# A nanobody against the helical face of nematode profilin

A tyrosine on the last helix of nematode profilin, an actin-binding protein, offers a binder both an aromatic ring and a hydroxyl group. It belongs to the site covered by the nanobody reviewed here. All structures and binding outcomes were computed, and none was measured.

Target: MSWNDIISNNLVGSGNVSKAAILGFDGSVWAKSDNFNVSVEEAVAAGKCFTQLDALLGTGLRLEGQKYLVLNADEDRIIGKQGASGFFIYKTSKAVIISIYEQGLQPEMCSKTTGALADYFKSIGY

Starting nanobody: EVQLVESGGGLVQAGGSLRLSCVASGIIRLIGLNAWYRQPPGNERDWVATIIGSETEYADSVKGRFTVSRDNAKNTLYLQMNSLEPEDTATYYCWDLQGAIWGQGTLVTVSS

Folding the sequences together gives this model.
């Protein structure tokens, strides 16, 4: 299974997501879209974000050098926003899936597509 | 308006074969990640097979017996099921990730 094909065809290729990544909980990059310039430090923080939910609401999360405010965080999903852009991070059994929407895309559709992929990963043991 | 419709289910003897079809209508194109799931009577829905691009993956219980494929020109996903066993009895559903939608299901009953 190609993690990059999942990103290309099923997140970004859906038309609902501008940029995406799949990260291990340690921040290791399983795949990302070419346009998603997440740093090593940012990937580590994002991979571990579900272990620090209370802190995230106060500190936010940095992606591509931009600070996003965390609007909501629970055991399954974290929602962030920066201007007209935002992110969704969904947890699976073994990974986190990050999606970013930019101006012109619908946050609800970004969330729905990302959540469906997370559910699929869980169903196949990831 | 937007539907996935499975067909090809039915009653079959153990050792037999069936081919399931799933046709997408409306704006849904079966070109990304598509999957088959099944729900045995009284049980949860279980993953069966996935196709993405030219790659396929299978649950261990069906590996070597089932083959997922699709025909982009007909907008149709297939599941070829060979060497069927009574444990394969279930309602089979097709699923499209991009649209996040399920089909209505087609019942497969495998008799011993």
């Amino acid at each position: 299974m190609s993690w990059n094909d999942i990103i290309s065809n099923n997140l970004v290729g859906s038309g609902n997501v501008s940029k995406a990544a799949i990260l291990g909980f340690d921040g290791s990059v399983w795949a990302k879209s070419d346009n998603f310039n997440v740093s090593v430090e940012e990937a580590v923080a994002a991979g571990k974000c579900f272990t620090q939910l209370d802190a995230l609401l106060g500190t936010g999360l940095r992606l591509e050098g931009q600070k996003y405010l965390v609007l909501n965080a629970d055991e399954d999903r974290i929602i962030g926003k920066q201007g007209a852009s935002g992110f969704f991070i969904y947890k699976t059994s073994k990974a986190v899936i990050i999606s970013i929407y930019e101006q012109g895309l619908q946050p609800e559709m970004c969330s729905k597509t990302t959540g469906a992929l997370a559910d699929y990963f869980k169903s196949i043991g990831y | 308006e937007v539907q996935l419709v499975e067909s090809g289910g039915g009653l079959v003897q153990a050792g037999g074969s069936l081919r399931l079809s799933c046709v997408a209508s409306g704006i849904i194109r079966l070109i990304g990640l598509n999957a088959w799931y099944r729900q045995p009577p009284g049980n949860e829905r279980d993953w069966v097979a996935t196709i993405i691009g030219s790659e396929t993956e299978y649950a261990d219980s069906v590996k070597g017996r089932f083959t997922v494929s699709r025909d982009n020109a007909k907008n149709t996903l297939y599941l070829q099921m060979n060497s069927l066993e009574p444990e394969d009895t279930a309602t089979y559903y097709c699923w499209d990730l991009q649209g996040a939608i399920w089909g209505q299901g087609t019942l497969v009953t495998v008799s011993s």

Numbering is sequential along each chain. In the starting model, binder L33, T50 and W95 surrounded that tyrosine, target Y120. Framework residues Y37 and W47 met target S123, with W47 also reaching I124. CDR2 faced the target's N-terminus, while CDR3 spanned its first and last helices. Each variant was built on the current lead and compared with it.

## CDR1, CDR2 and the first helix

Introducing L33N in CDR1 and E55L in CDR2 was predicted to lower binding sharply, leaving no reliable pose. L33 had rested against target Y120 and hydrogen-bonded to N10 through its backbone. E55 had bonded to the backbone of target M1, despite lying near the like charge of D5. Losing either the greasy side chain or the polar one could have been responsible.

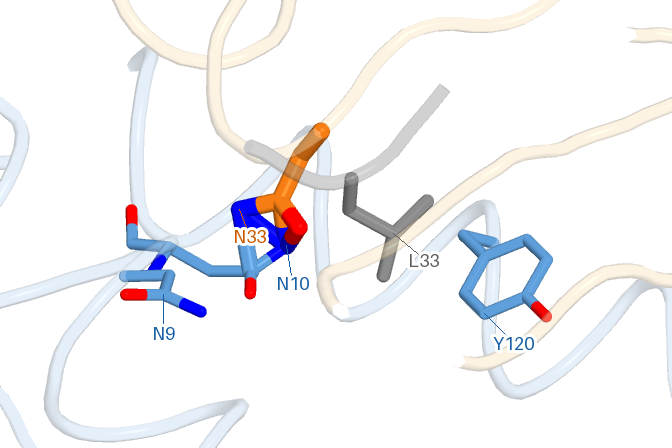
L33N near target N9, N10 and Y120, with the old side chain gray, the new one orange and target residues blue. The close-ups each come from a single predicted structure, whose polar contacts are dashed; the discussion ignores those that don't recur across predictions.

Carrying G53N in CDR2, the binder formed a stronger predicted interaction, and this variant became the current lead. The glycine had made no consistent contact, whereas the asparagine hydrogen-bonded to target D5, and binder L33 gained packing against I6. The new bond may have helped, as may replacing a flexible glycine in the loop.

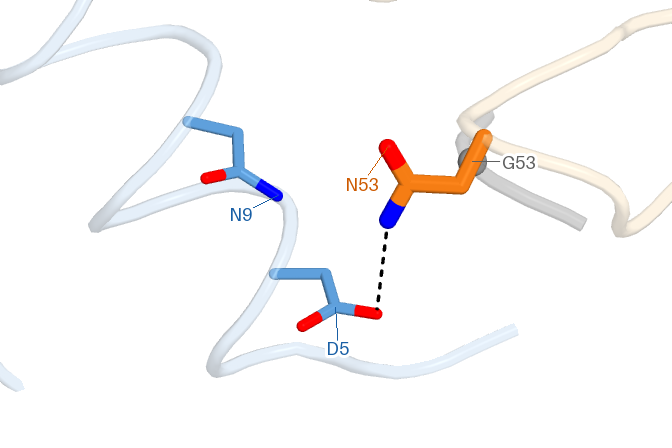
G53N beside target D5 and N9.

According to the structural model, G32Q in CDR1 with N53L greatly decreased binding, and no dependable complex emerged. G32 had only grazed target N10, so a glutamine may have lacked room. Leucine at 53 also put a nonpolar group where the amide had bonded to target D5.

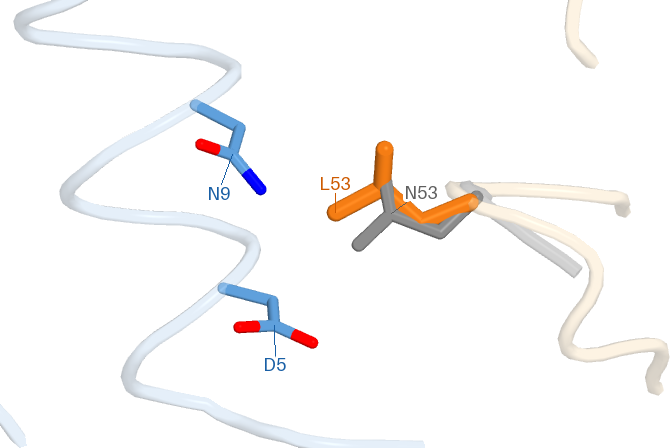
N53L, overlaid on the earlier pose, with target D5 and N9.

## CDR3 and the surface between the helices

Introducing G32H, I52K and L97I was expected to lower binding steeply, and the pose became uncertain. Besides enlarging the glycine near target N10, this put a charge in place of I52, which had packed against target D5 and I6. It also moved the branch point of CDR3 residue L97, which had fitted against target N10, A116 and L117. The effects could not be separated.

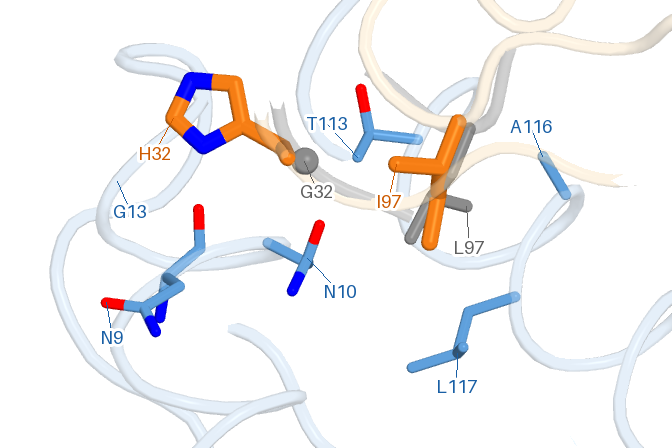
L97I and G32H, overlaid on the earlier pose, with target N10, G13, A116 and L117.

With W95Y, L97Q and A100V in CDR3, the modelled interaction was far weaker than the current lead's. Y95 only brushed target A116, where tryptophan had covered both A116 and Y120. Q97 kept target L117 and bonded to N10, and V100 reached A116 as well as K112. Binder N53 gained a bond to N9, but L33 lost its hold on I6 and N10, and W47 left S123. The new polar contacts apparently did not make up for the lost packing.

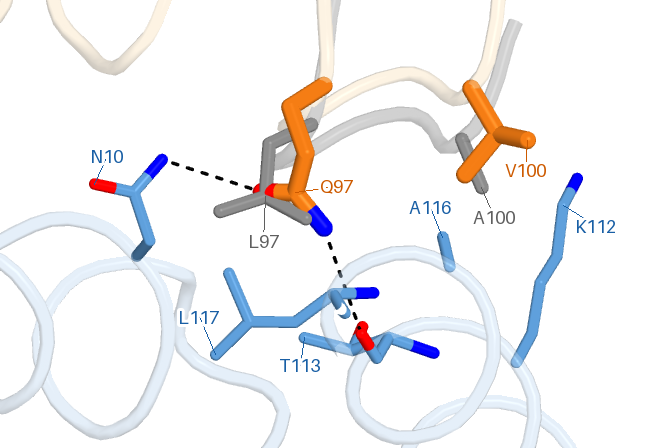
L97Q and A100V among target N10, K112, A116 and L117.

The model indicated that L33N with I52M decreased binding severely, with no trustworthy placement of the binder. Both original residues had touched target I6, and L33 had also met Y120. A polar amide and a more flexible methionine may have covered this nonpolar patch poorly.

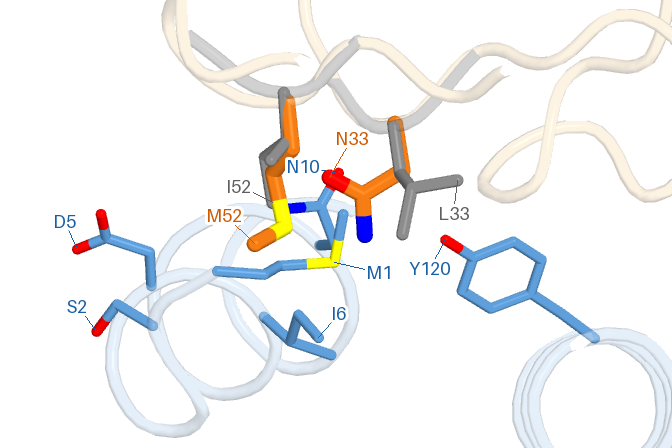
I52M and L33N, overlaid on the earlier pose, with target D5, I6, N10 and Y120.

Introducing L33V and L97V also lowered predicted binding greatly and left the pose unresolved. Valine is hydrophobic like leucine, but shorter and branched closer to the backbone. It may have failed to reach target I6 and Y120 from position 33, or A116 and L117 from position 97.

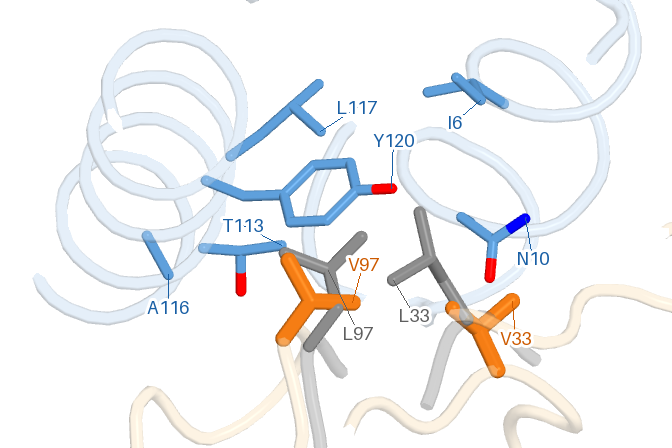
L97V and L33V, overlaid on the earlier pose, with target I6, A116, L117 and Y120.

## Around the target's tyrosine and N-terminus

Carrying T50P in CDR2, the binder formed a weaker predicted interaction than the current lead. Proline still packed against target Y120 but could not supply threonine's hydrogen bond to it. Binder L97 picked up target T113, while L33 lost I6. The missing hydroxyl was a likely cause, although proline also constrains the backbone.

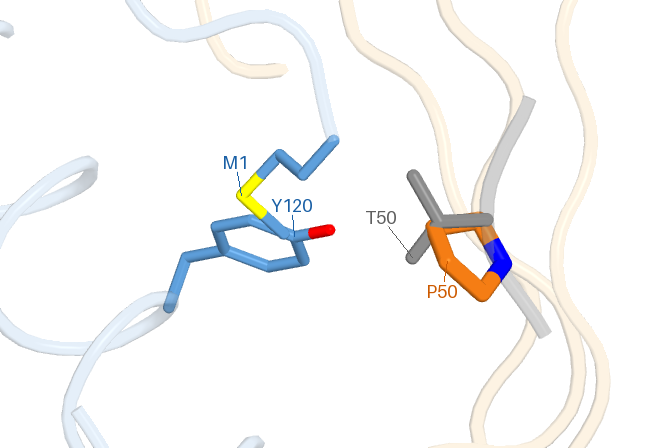
T50P next to target M1 and Y120.

According to the structural model, I52L with A100T increased binding, and both were carried into the new lead. L52 met target D5 and I6 just as isoleucine had, while T100 kept K112 and added T113. A better leucine fit or the wider reach of threonine could have explained the gain.

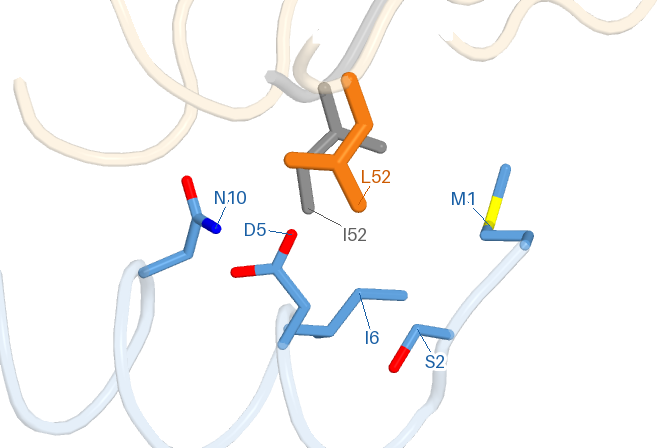
I52L with target M1, D5 and I6.

Introducing W95L alone was predicted to lower binding drastically. Tryptophan had lain across target A116 and Y120, and leucine made no lasting contact with the target. The position seemed to need the breadth of the indole ring as well as hydrophobicity.

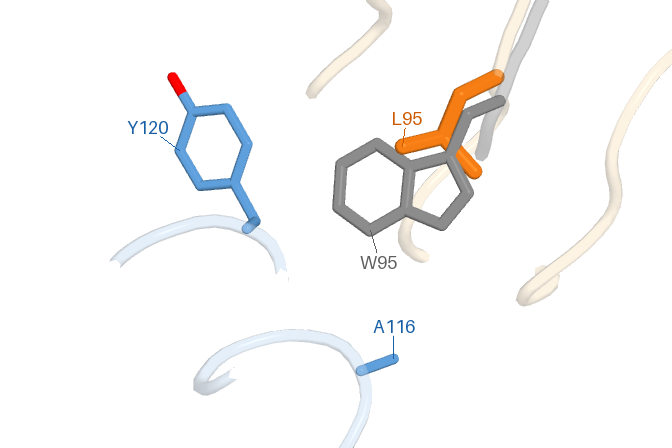
W95L opposite target A116 and Y120.

With L33K, W95F and T100M, the computed interaction was much weaker than the current lead's, and no credible pose remained. Lysine brought a charge to where L33 had met target Y120, phenylalanine offered A116 and Y120 a smaller ring, and methionine lengthened the side chain at K112 and T113. Any of these could have upset the fit.

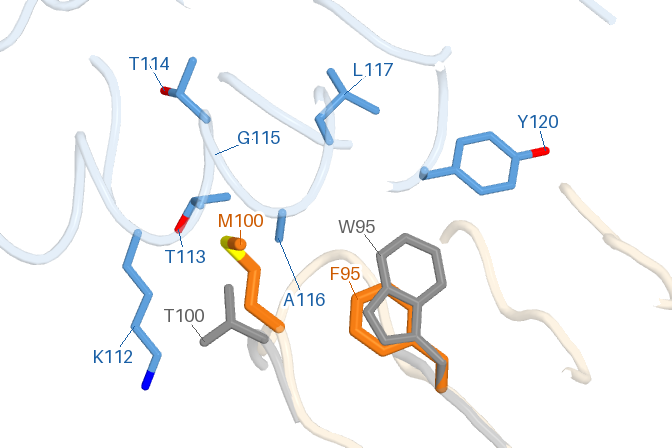
T100M and W95F, overlaid on the earlier pose, with target K112, T113, A116 and Y120.

In the model, T50M, L52F and L97I together decreased binding heavily and gave no reliable complex. T50M removed the hydroxyl that bonded to target Y120, L52F added bulk against D5 and I6, and L97I reshaped the side chain lying on A116 and L117. All remained plausible causes.

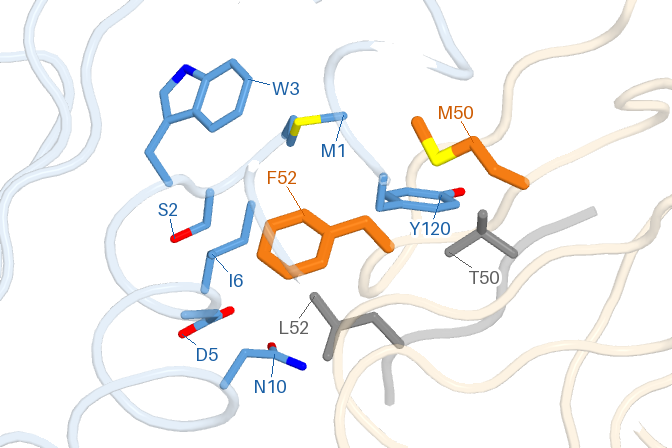
L52F and T50M near target M1, D5, I6 and Y120.

## CDR2 and CDR3 at either end of the first helix

Introducing L52Y, E57F and W95M was expected to lower binding by a wide margin. Y52 kept target I6 and hydrogen-bonded to N9, N10 and the D5 backbone, while F57 packed on M1 as glutamate had. M95, however, scarcely reached Y120. Binder L33 lost its bond to N10, and Q98 lost both its bond to N9 and its packing on S14. Given W95L, losing the tryptophan was a likely contributor.

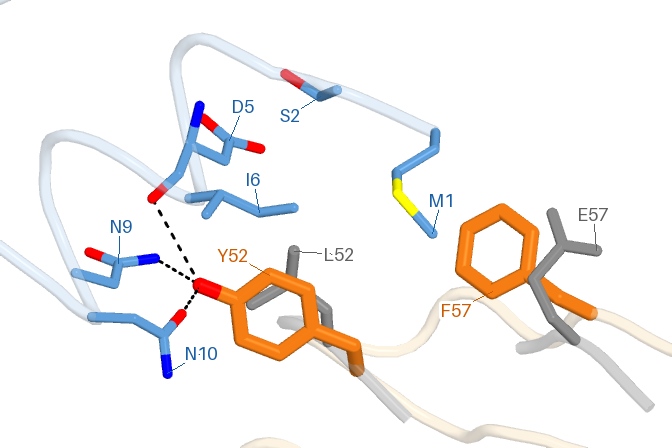
L52Y and E57F with target M1, D5, I6, N9 and N10.

Carrying N53D, the binder formed a predicted interaction that roughly matched the current lead's, and N53 was retained. The hydrogen bond to target D5 gave way to two negative charges close together, at little apparent cost. That bond was therefore probably not the whole reason for the G53N gain, and a small polar residue may simply have suited the loop.

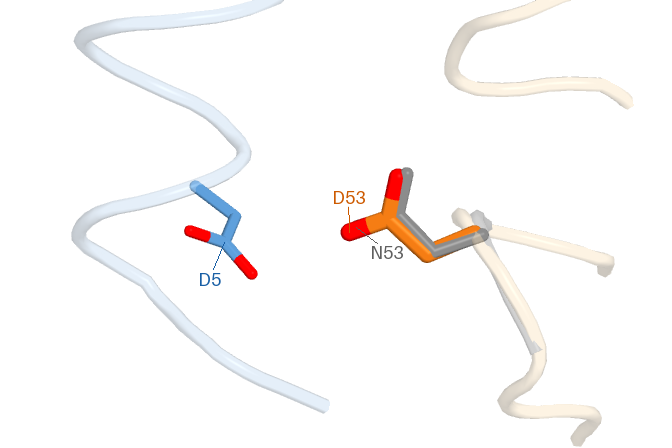
N53D beside target D5.

According to the structural model, L52I, E57R and Q98R greatly decreased binding, leaving the pose undetermined. L52I restored the original isoleucine against target D5 and I6. The arginines replaced E57, which had packed on target M1, and Q98, which had touched S14 and bonded to the N9 backbone. With no dependable new contacts to inspect, the cause stayed open.

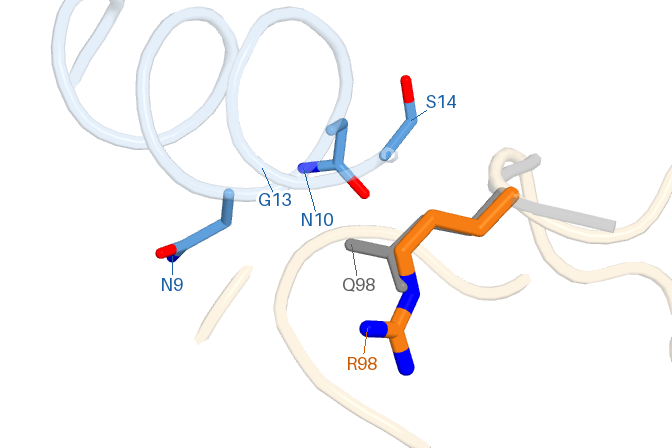
Q98R with target N9, N10, G13 and S14.

Introducing E57H alone lowered predicted binding sharply. Histidine still packed against target M1, but in CDR3, Q98 lost its bond to the N9 backbone and T100 lost T113. These distant changes hinted at a shifted binder, though the local contacts did not explain so large a drop.

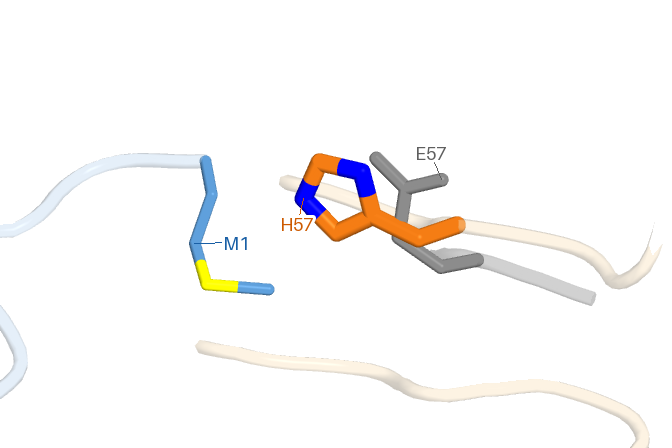
E57H against target M1.

Carrying E57F, Q98R and T100A, the binder formed a stronger predicted interaction and became the current lead. F57 packed on target M1, a reasonable pairing of a nonpolar ring with methionine. R98 kept S14 and bonded to the backbones of both N9 and G13, plausibly because its long guanidinium side chain suited the end of that helix. A100 kept K112 and gave up T113. No substitution could be credited alone, but E57F and Q98R had each appeared in a much weaker variant, so their context mattered.

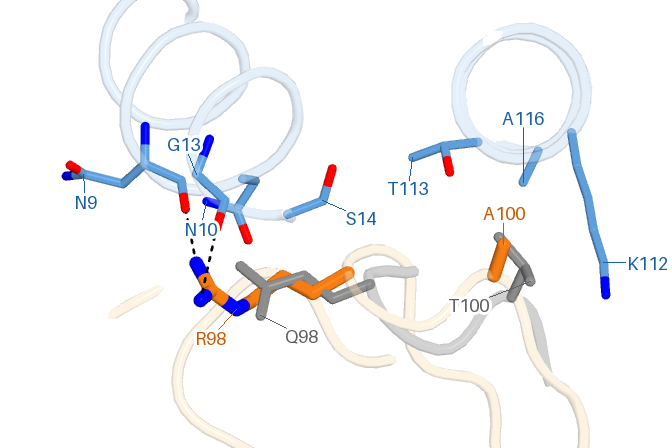
Q98R and T100A with target N9, G13, S14, K112 and T113.

## The assembled interface

This last variant was the best overall, with a confidently modelled interface and far stronger predicted binding than the start. It retained I52L, G53N, E57F and Q98R, with position 100 back at alanine.

Final nanobody: EVQLVESGGGLVQAGGSLRLSCVASGIIRLIGLNAWYRQPPGNERDWVATILNSETFYADSVKGRFTVSRDNAKNTLYLQMNSLEPEDTATYYCWDLRGAIWGQGTLVTVSS

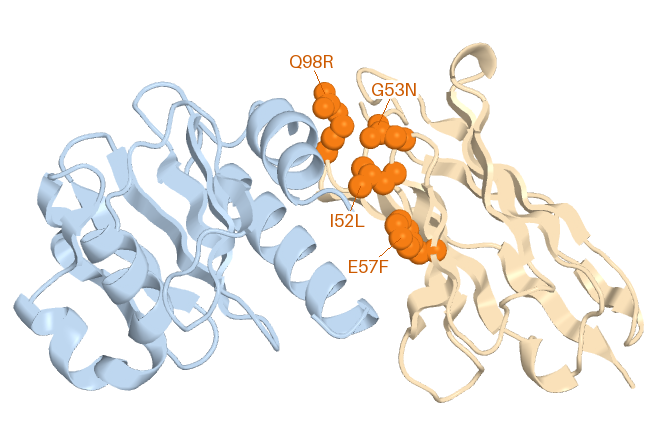
The final complex, with the target pale blue, the binder pale orange and side chains that differ from the start as orange spheres.

## What this target wants

The predictions favored a closely fitted core around target Y120, A116 and L117. Binder W95 supplied a broad ring and T50 a small side chain with a hydroxyl, and single substitutions supported both. Leucine was favored at 33 and 97, although these were only changed alongside other positions. Y37 and W47 covered target S123 and I124 and were never varied.

At the rim, the predictions favored leucine at 52 against target I6, and asparagine or aspartate at 53 near D5. The best combination also placed phenylalanine at 57 on target M1, arginine at 98 by the N9 and G13 backbones, and a small residue at 100 against K112.

They argued against shrinking W95, proline at 50 and histidine at 57, and less directly against enlarging G32 or replacing the core leucines. New hydrogen bonds did not rescue predicted binding in variants that gave up packing around target Y120.